The target is holo-[acyl-carrier-protein] synthase from Bacillota, the enzyme that attaches a phosphopantetheine arm to acyl carrier protein. The site is a mostly helical surface that includes a short loop and mixes nonpolar side chains with charged ones. The binder is a nanobody of 119 residues.

Target sequence: MCYGEIMVLGIGIDIIEIARVERALERRGRLLERLFTSQEIAYCMDRGRPGASLAARFAAKEAVRKACSSVFPGEVLPWLHIEISMDNGRPMVNLLGNTALKADRNGIREVLVSLSHSREYACASALVLGDKV

Starting design: QVQLQESGGGLVQPGGSLRLSCAASGFTFSDSWMYWVRQAPEKGLEWVSTIFGDGDGTYYKDSVKGRFTVSRDNAKNTLYLQMNSLKPEDAAQYYCATYSFTAGGIQYRGQGTQVTVSS

Co-folded model of the target and the binder:
């Protein structure tokens, strides 16, 4: 049975060329910590191709921003407030800081994410679920 | 041309400490992302730690966080790994490596130094 009236409040998708992310990170090491939390960095550096894993998470953060845009009009969510974590192999979205408080106040109950990559591209989709606004 | 030479491995008891060094030559060390990776028997290469070429960021695998410290001395072209509170599961051949995002992984790797932890 449903847990009350849950609606899709927003959807977002993003695609990015992995090599573009890799070149940016190669040139600017500080970019890594400006875009990703320490937990995301540690996870991705332990993957077979860290740049692809990071590109997928960047695409996921972009997808979440797009999905949230109807809920947070005129606001840009800080990159570090959108954390992609793993729970038994499933990507999860953690909204952090004051973004988490705003999301709760605006009726957001869950942000779902899916992400994948091929050799050349990373993509992600995001759904924002919650109460009618 | 690129040469990486690890040293400082050895046998230690659980709870002990070791300091690994990696002497680097043949490239601009200060511009390079440096990795420590390790390989235990029957396992693939496992990432341990990363330090950025600009020197500002250090990152660790969760299982070593708080026990291991990566550092570099760009004047000596040397990378270090301080390993404290060593556990039997830390026993492995340890390698320093250069990493390149555009090359998609480890670019150059040394011959390694063995760390053995036994009670």
């Amino acid at each position: 049975m449903c847990y009350g009236e849950i609606m899709v409040l927003g959807i977002g998708i993003d695609i990015i060329e992995i090599a573009r992310v890799e070149r940016a990170l190669e040139r600017r090491g500080r970019l890594l910590e400006r875009l990703f939390t320490s937990q995301e960095i540690a996870y991705c550096m332990d993957r077979g191709r860290p740049g692809a894993s990071l590109a997928a998470r960047f695409a996921a953060k972009e997808a979440v921003r797009k999905a949230c845009s109807s809920v947070f009009p005129g606001e840009v969510l800080p990159w570090l407030h959108i954390e992609i974590s793993m729970d038994n192999g499933r990507p999860m979205v953690n909204l952090l800081g004051n973004t988490a408080l705003k999301a709760d106040r605006n009726g957001i109950r869950e942000v779902l994410v899916s992400l994948s990559h091929s050799r050349e591209y990373a993509c992600a989709s995001a759904l924002v679920l919650g109460d009618k606004v | 041309q690129v040469q990486l030479q690890e040293s400082g491995g050895g046998l230690v008891q659980p709870g002990g400490s070791l300091r690994l060094s990696c002497a680097a030559s043949g490239f601009t060390f200060s511009d390079s992302w440096m990795y420590w990776v390790r390989q235990a028997p029957e396992k693939g290469l496992e990432w341990v730690s990363t330090i950025f070429g600009d020197g500002d960021g250090t990152y660790y695998k969760d299982s070593v966080k708080g026990r291991f410290t990566v550092s570099r001395d760009n004047a000596k072209n040397t990378l270090y790994l301080q390993m404290n509170s060593l556990k039997p599961e830390d026993a492995a051949q340890y390698y320093c490596a250069t990493y390149s995002f555009t090359a998609g992984g480890i670019q150059y790797r040394g011959q390694g130094t063995q760390v053995t932890v036994s009670s």

Every structure here, and every rise or fall in binding, comes from computation and has not been checked by experiment. Residues are numbered sequentially along each chain, without an antibody numbering scheme.

In the starting model, the binder's CDR3 sets Y99, F101 and T102 against a patch formed by the target's E22, R23, L25, E26, M45, P50, G51 and L54. CDR1 reaches the target's L32 and M45, and CDR2 meets its R30, L32, E33, S38 and I41. From the binder's framework, W47 lies against the target's A42, M45 and D46, while K61 forms a salt bridge with that same aspartate. Each trial makes one mutation in the incumbent, the best design so far, and is judged against it.

Trial 1 makes S100T in CDR3, where the serine only grazes the target's E26. Predicted affinity is essentially unchanged, and the starting design remains the incumbent. Threonine touches E26 just as lightly, while the binder's F101 loses contact with the target's G51. The added methyl group seems to find nothing useful to cover.

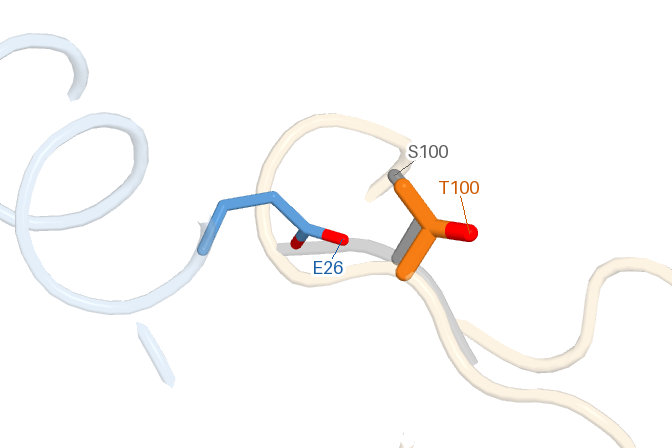
S100T beside the target's E26, with the old side chain in gray, the new one in orange and target residues in blue. Dashes in these pictures mark polar contacts in a single prediction; the text goes by what most predictions agree on, which may be fewer bonds.

Trial 2, Y99E, replaces a CDR3 tyrosine that rests against the target's P50. The variant is a far poorer predicted binder and is set aside. It cannot be placed on the target with confidence, so its contacts are unknown. Plausibly, a charged carboxylate is a bad substitute for an aromatic face over the nonpolar ring of proline.

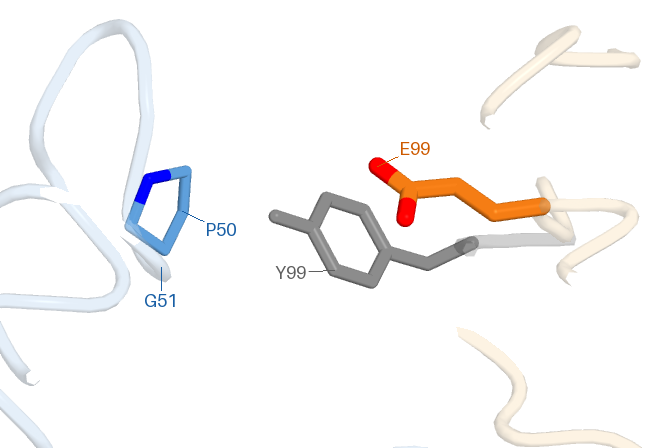
Y99E near the target's P50 and G51, with the variant laid onto the incumbent's pose.

In trial 3, W33M exchanges a CDR1 tryptophan that touches the target's L32 for a slimmer, flexible side chain. The two designs are about level in predicted affinity, so tryptophan stays. Methionine makes no lasting contact with the target, which suggests that the contact between W33 and L32 contributes little in this design.

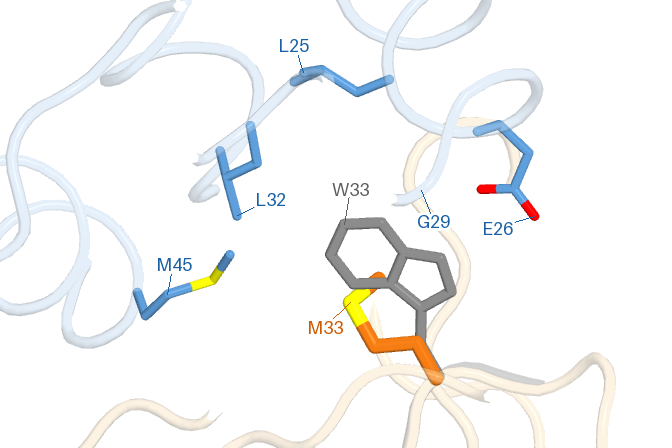
W33M with the target's L25, E26, G29, L32 and M45.

Trial 4 is Y35N, also in CDR1, where the tyrosine leans on the target's M45. Predicted affinity is higher, and the variant becomes the incumbent. Asparagine only brushes M45, so new contacts do not explain the gain. One possibility is that the large ring crowds a methionine that other binder side chains also approach.

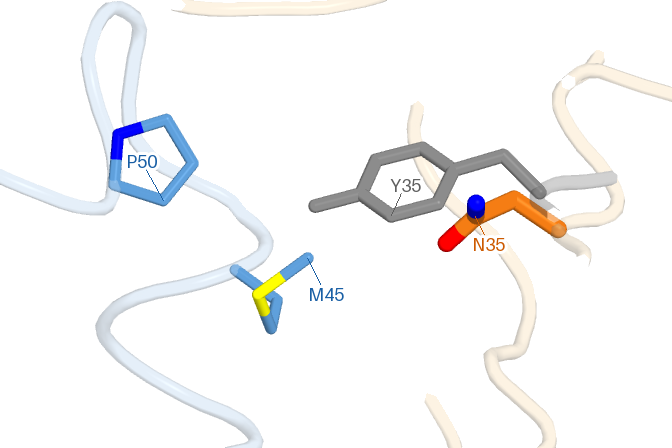
Y35N with the target's M45 and P50.

With N35 in place, trial 5 makes F52I in CDR2. In the incumbent, this phenylalanine lies across the target's R30, L32 and E33. The result is a better predicted binder, and I52 is carried forward. Of those partners, isoleucine retains only E33. A compact aliphatic side chain may let CDR2 settle more comfortably against this largely charged stretch of helix, though the contacts alone do not establish that.

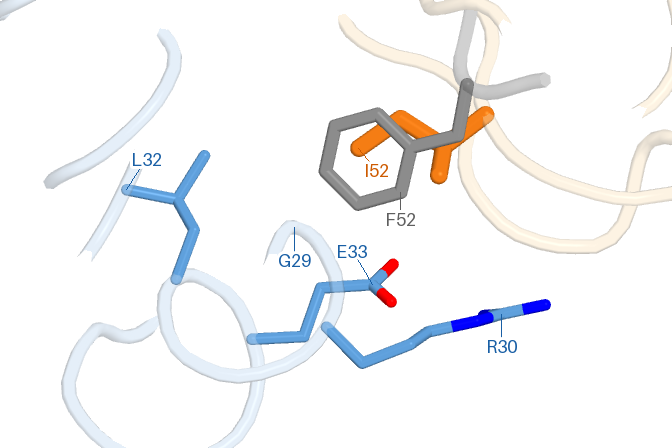
F52I with the target's G29, R30, L32 and E33.

Trial 6, F101Y, adds a hydroxyl to a CDR3 ring that sits among the target's E22, L25, G51 and L54, at a position that also has a backbone hydrogen bond with E26. Predicted affinity is far lower, and phenylalanine is kept. Tyrosine shows the same partners and the same hydrogen bond, leaving the hydroxyl itself as the likely cause. In a snug, mostly nonpolar pocket, it would need extra room and would give up water without finding a new partner.

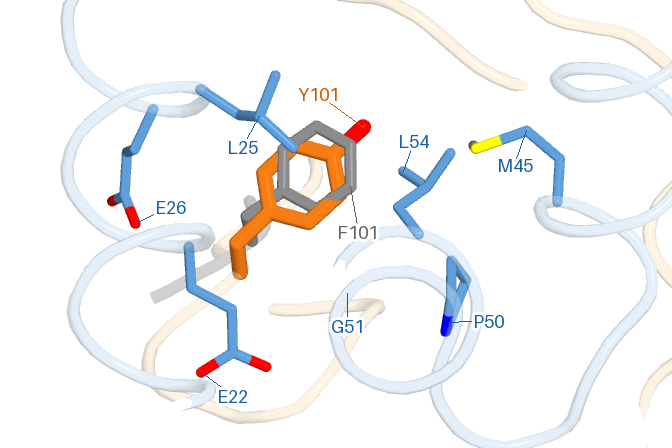
F101Y among the target's E22, L25, E26, M45, P50, G51 and L54.

Trial 7 makes Y99W, at a tyrosine that now touches both M45 and P50 of the target. This is a poorer predicted binder, and the incumbent stands. Tryptophan meets the same residues, and the binder's T50 gains contact with M45. The contacts offer no clear cause for the loss, but the larger indole may fit the space less well than a single ring.

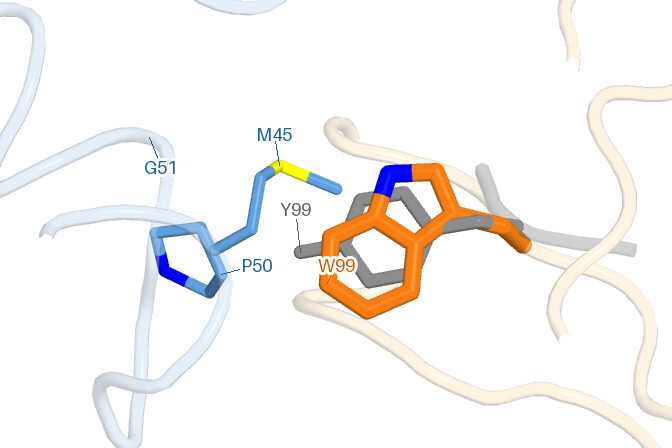
Y99W with the target's M45, P50 and G51.

In trial 8, G53E puts an acidic side chain on a CDR2 glycine that has no consistent contact with the target. Predicted affinity hardly moves, and the mutation is not retained. Glutamate finds no steady partner either. It probably stays in solvent, where its charge matters little.

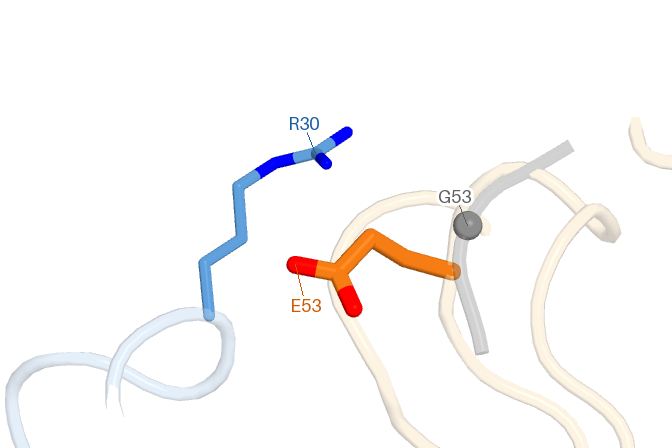
G53E and the target's R30.

Trial 9 tests T102H in CDR3. The threonine lies against the target's R23 and E26 and has a backbone hydrogen bond with the latter. With histidine, predicted affinity is lower, so threonine remains. The backbone bond survives, but the close side-chain contacts with R23 and E26 are gone. A flat, polar imidazole seems less able than a branched side chain to nestle against the aliphatic stems of those residues.

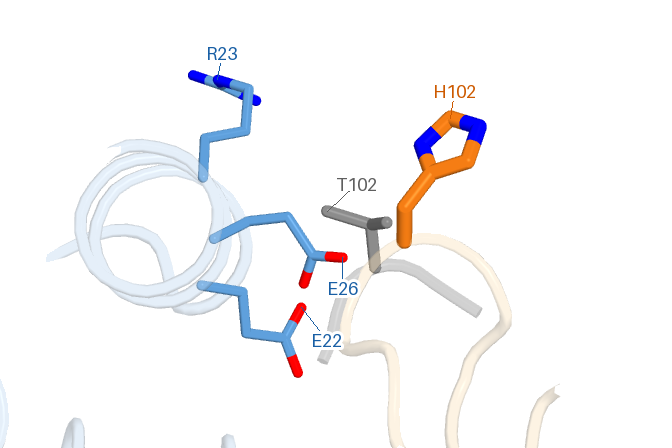
T102H with the target's E22, R23 and E26.

Trial 10, F101N, puts a small amide in place of the ring held among the target's E22, L25, G51 and L54. The variant is a much poorer predicted binder and is dropped. Asparagine touches the target's E22 and R23 and keeps the backbone bond with E26, but it leaves L25, G51 and L54, and the pose shifts. The binder's Y99 comes off the target's P50, and its T102 loses both the contact with R23 and the backbone bond with E26. The binder's W33 and I52 pick up the target's M45 and L32, respectively, apparently without compensating. The phenyl ring probably anchors CDR3 as well as filling its own pocket.

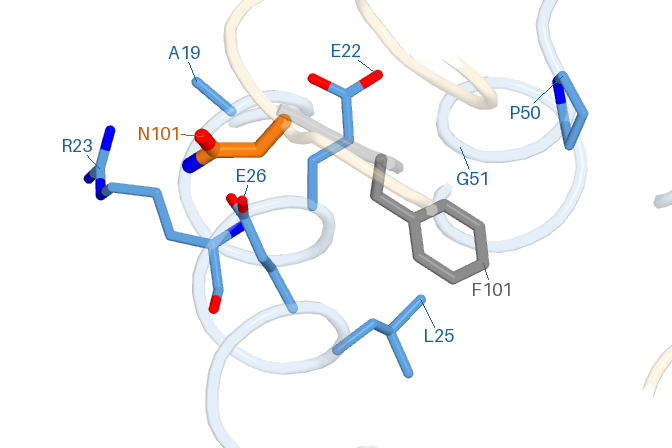
F101N with the target's A19, E22, R23, L25, E26, P50 and G51.

Trial 11 makes G57S in CDR2, where the glycine has only a glancing contact with the target's E33. There is no appreciable change in predicted affinity, and glycine stays. Serine does form hydrogen bonds with the target's R30 and E33. Such bonds at an exposed edge often just replace bonds to water, which may be why they bring no net benefit.

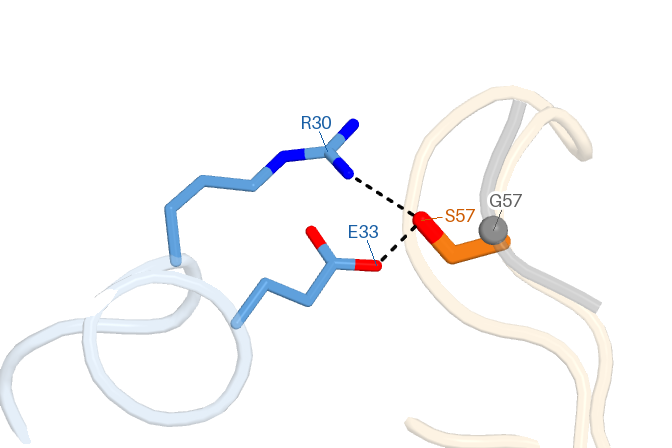
G57S with the target's R30 and E33.

In trial 12, F101V substitutes a short, branched hydrocarbon for the ring that contacts the target's E22, L25, G51 and L54. Predicted affinity is lower, and the incumbent is unchanged. Valine reaches only E22, and binder positions 101 and 102 both lose their backbone bonds with E26, although the binder's Y59 gains contact with the target's E33. Valine appears too short to fill the pocket. That it costs less than tyrosine or asparagine suggests that the pocket tolerates empty space more readily than a polar group.

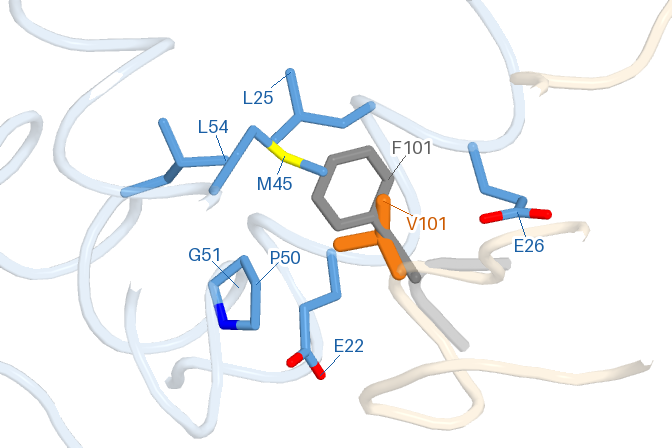
F101V among the target's E22, L25, E26, M45, P50, G51 and L54.

Trial 13, Y99F, removes the hydroxyl from the ring lying over the target's M45 and P50. This variant is a better predicted binder and takes over as the incumbent, with F99 joining N35 and I52. Phenylalanine keeps both partners. The likely reason is that a plain phenyl ring covers this nonpolar patch without the desolvation cost of a hydroxyl or a charge, and without the bulk of tryptophan.

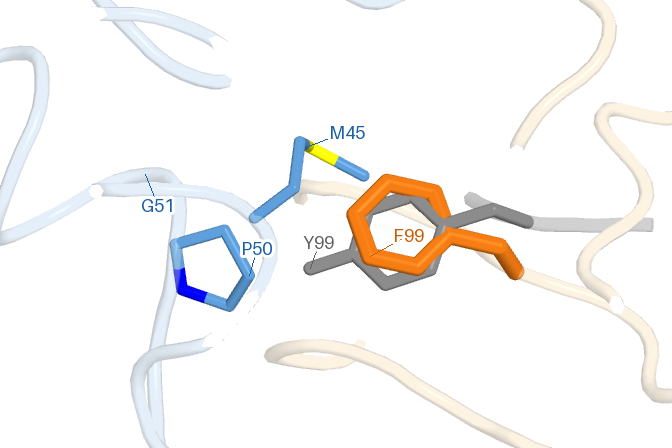
Y99F with the target's M45, P50 and G51.

Trial 14 makes F99K, replacing that ring on M45 and P50 with a long, positively charged side chain. Predicted affinity is much lower, so F99 stays. Lysine turns to the target's E26, lying against it and hydrogen bonding to its backbone. Elsewhere, the binder's W47 loses a backbone bond with the target's D46, and the binder's Y59 and F101 lose the target's L32 and M45, respectively. The binder's I52 and Y59 gain contacts with the target's E33 and S38. Since charges of both signs fare badly at position 99, the loss of nonpolar cover over M45 and P50 is the probable cause.

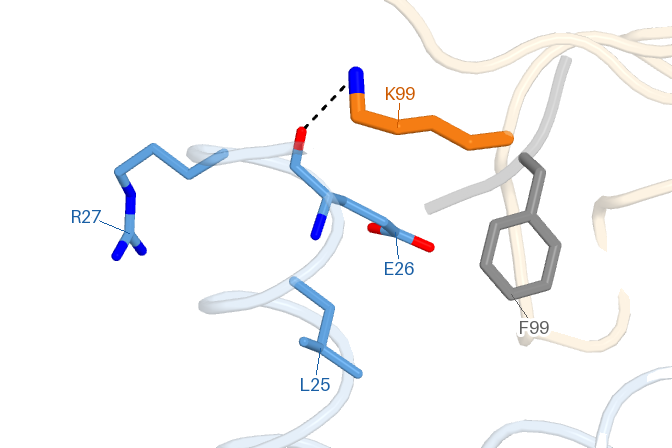
F99K with the target's L25, E26 and R27, with the old binder laid onto the new pose.

Trial 15 is D54T in CDR2, where the aspartate hydrogen bonds to the backbone of the target's G29. Predicted affinity is higher, and T54 enters the incumbent. Threonine has no persistent contact with the target. The binder's Y59 gains contact with the target's E33, while its T102 loses some close contact with E26. These shifts do not clearly account for the gain. Perhaps holding a carboxylate near the helix costs more in lost hydration than its hydrogen bond returns.

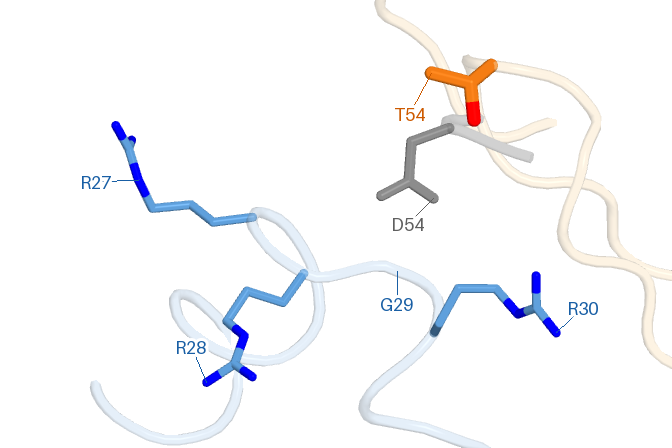
D54T with the target's R27, R28, G29 and R30.

Trial 16 makes T102I. In the incumbent, the threonine touches the target's E22 and R23 and hydrogen bonds with E26 through both backbone and side chain. The variant is about as good a predicted binder, and threonine is kept. Isoleucine lies against R23 and E26 and preserves the backbone bond. Taken with the histidine result, this suggests that a branched shape that stays against the helix matters more here than the hydroxyl.

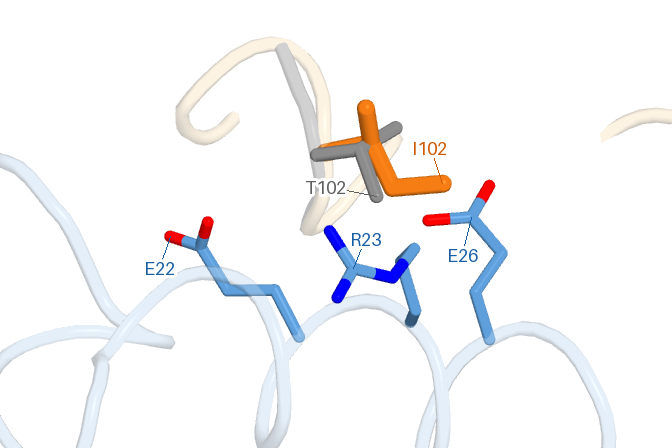
T102I with the target's E22, R23 and E26.

The best design of the series carries Y35N, F52I, D54T and Y99F. It is a far better predicted binder than the starting design, and its interface is modelled with confidence.

Final design: QVQLQESGGGLVQPGGSLRLSCAASGFTFSDSWMNWVRQAPEKGLEWVSTIIGTGDGTYYKDSVKGRFTVSRDNAKNTLYLQMNSLKPEDAAQYYCATFSFTAGGIQYRGQGTQVTVSS

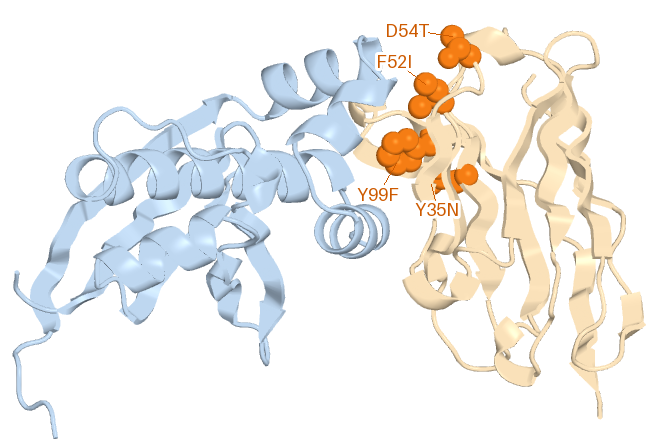
The whole final complex, with the target in pale blue, the binder in pale orange and the side chains that differ from the start as orange spheres.

Against this target, the predictions favor an interface built on two phenyl rings in CDR3. The binder's F101 sits among the target's E22, L25, L32, M45, P50, G51 and L54, and its F99 covers M45 and P50. Phenylalanine is the best of the residues tried at both positions. Next to them, the binder's S100, F101 and T102 hydrogen bond with the target's E26, and position 102 does about equally well with threonine or isoleucine against R23. The model also places the binder's W47 on the target's A42, M45 and D46, its T50 on M45, its D56 at R30, and its Y59 on G29, L32, E33 and I41, although no trial tests those positions.

Around that core, the predictions favor modest, uncharged side chains: asparagine at 35 and isoleucine at 52 over aromatic rings, and threonine at 54 over aspartate. They are indifferent to the mutations tried at binder positions 33, 53, 57 and 100, even where new hydrogen bonds appear. They weigh against a charge, a hydroxyl or a larger ring at 99, a polar or shortened side chain at 101, and histidine at 102.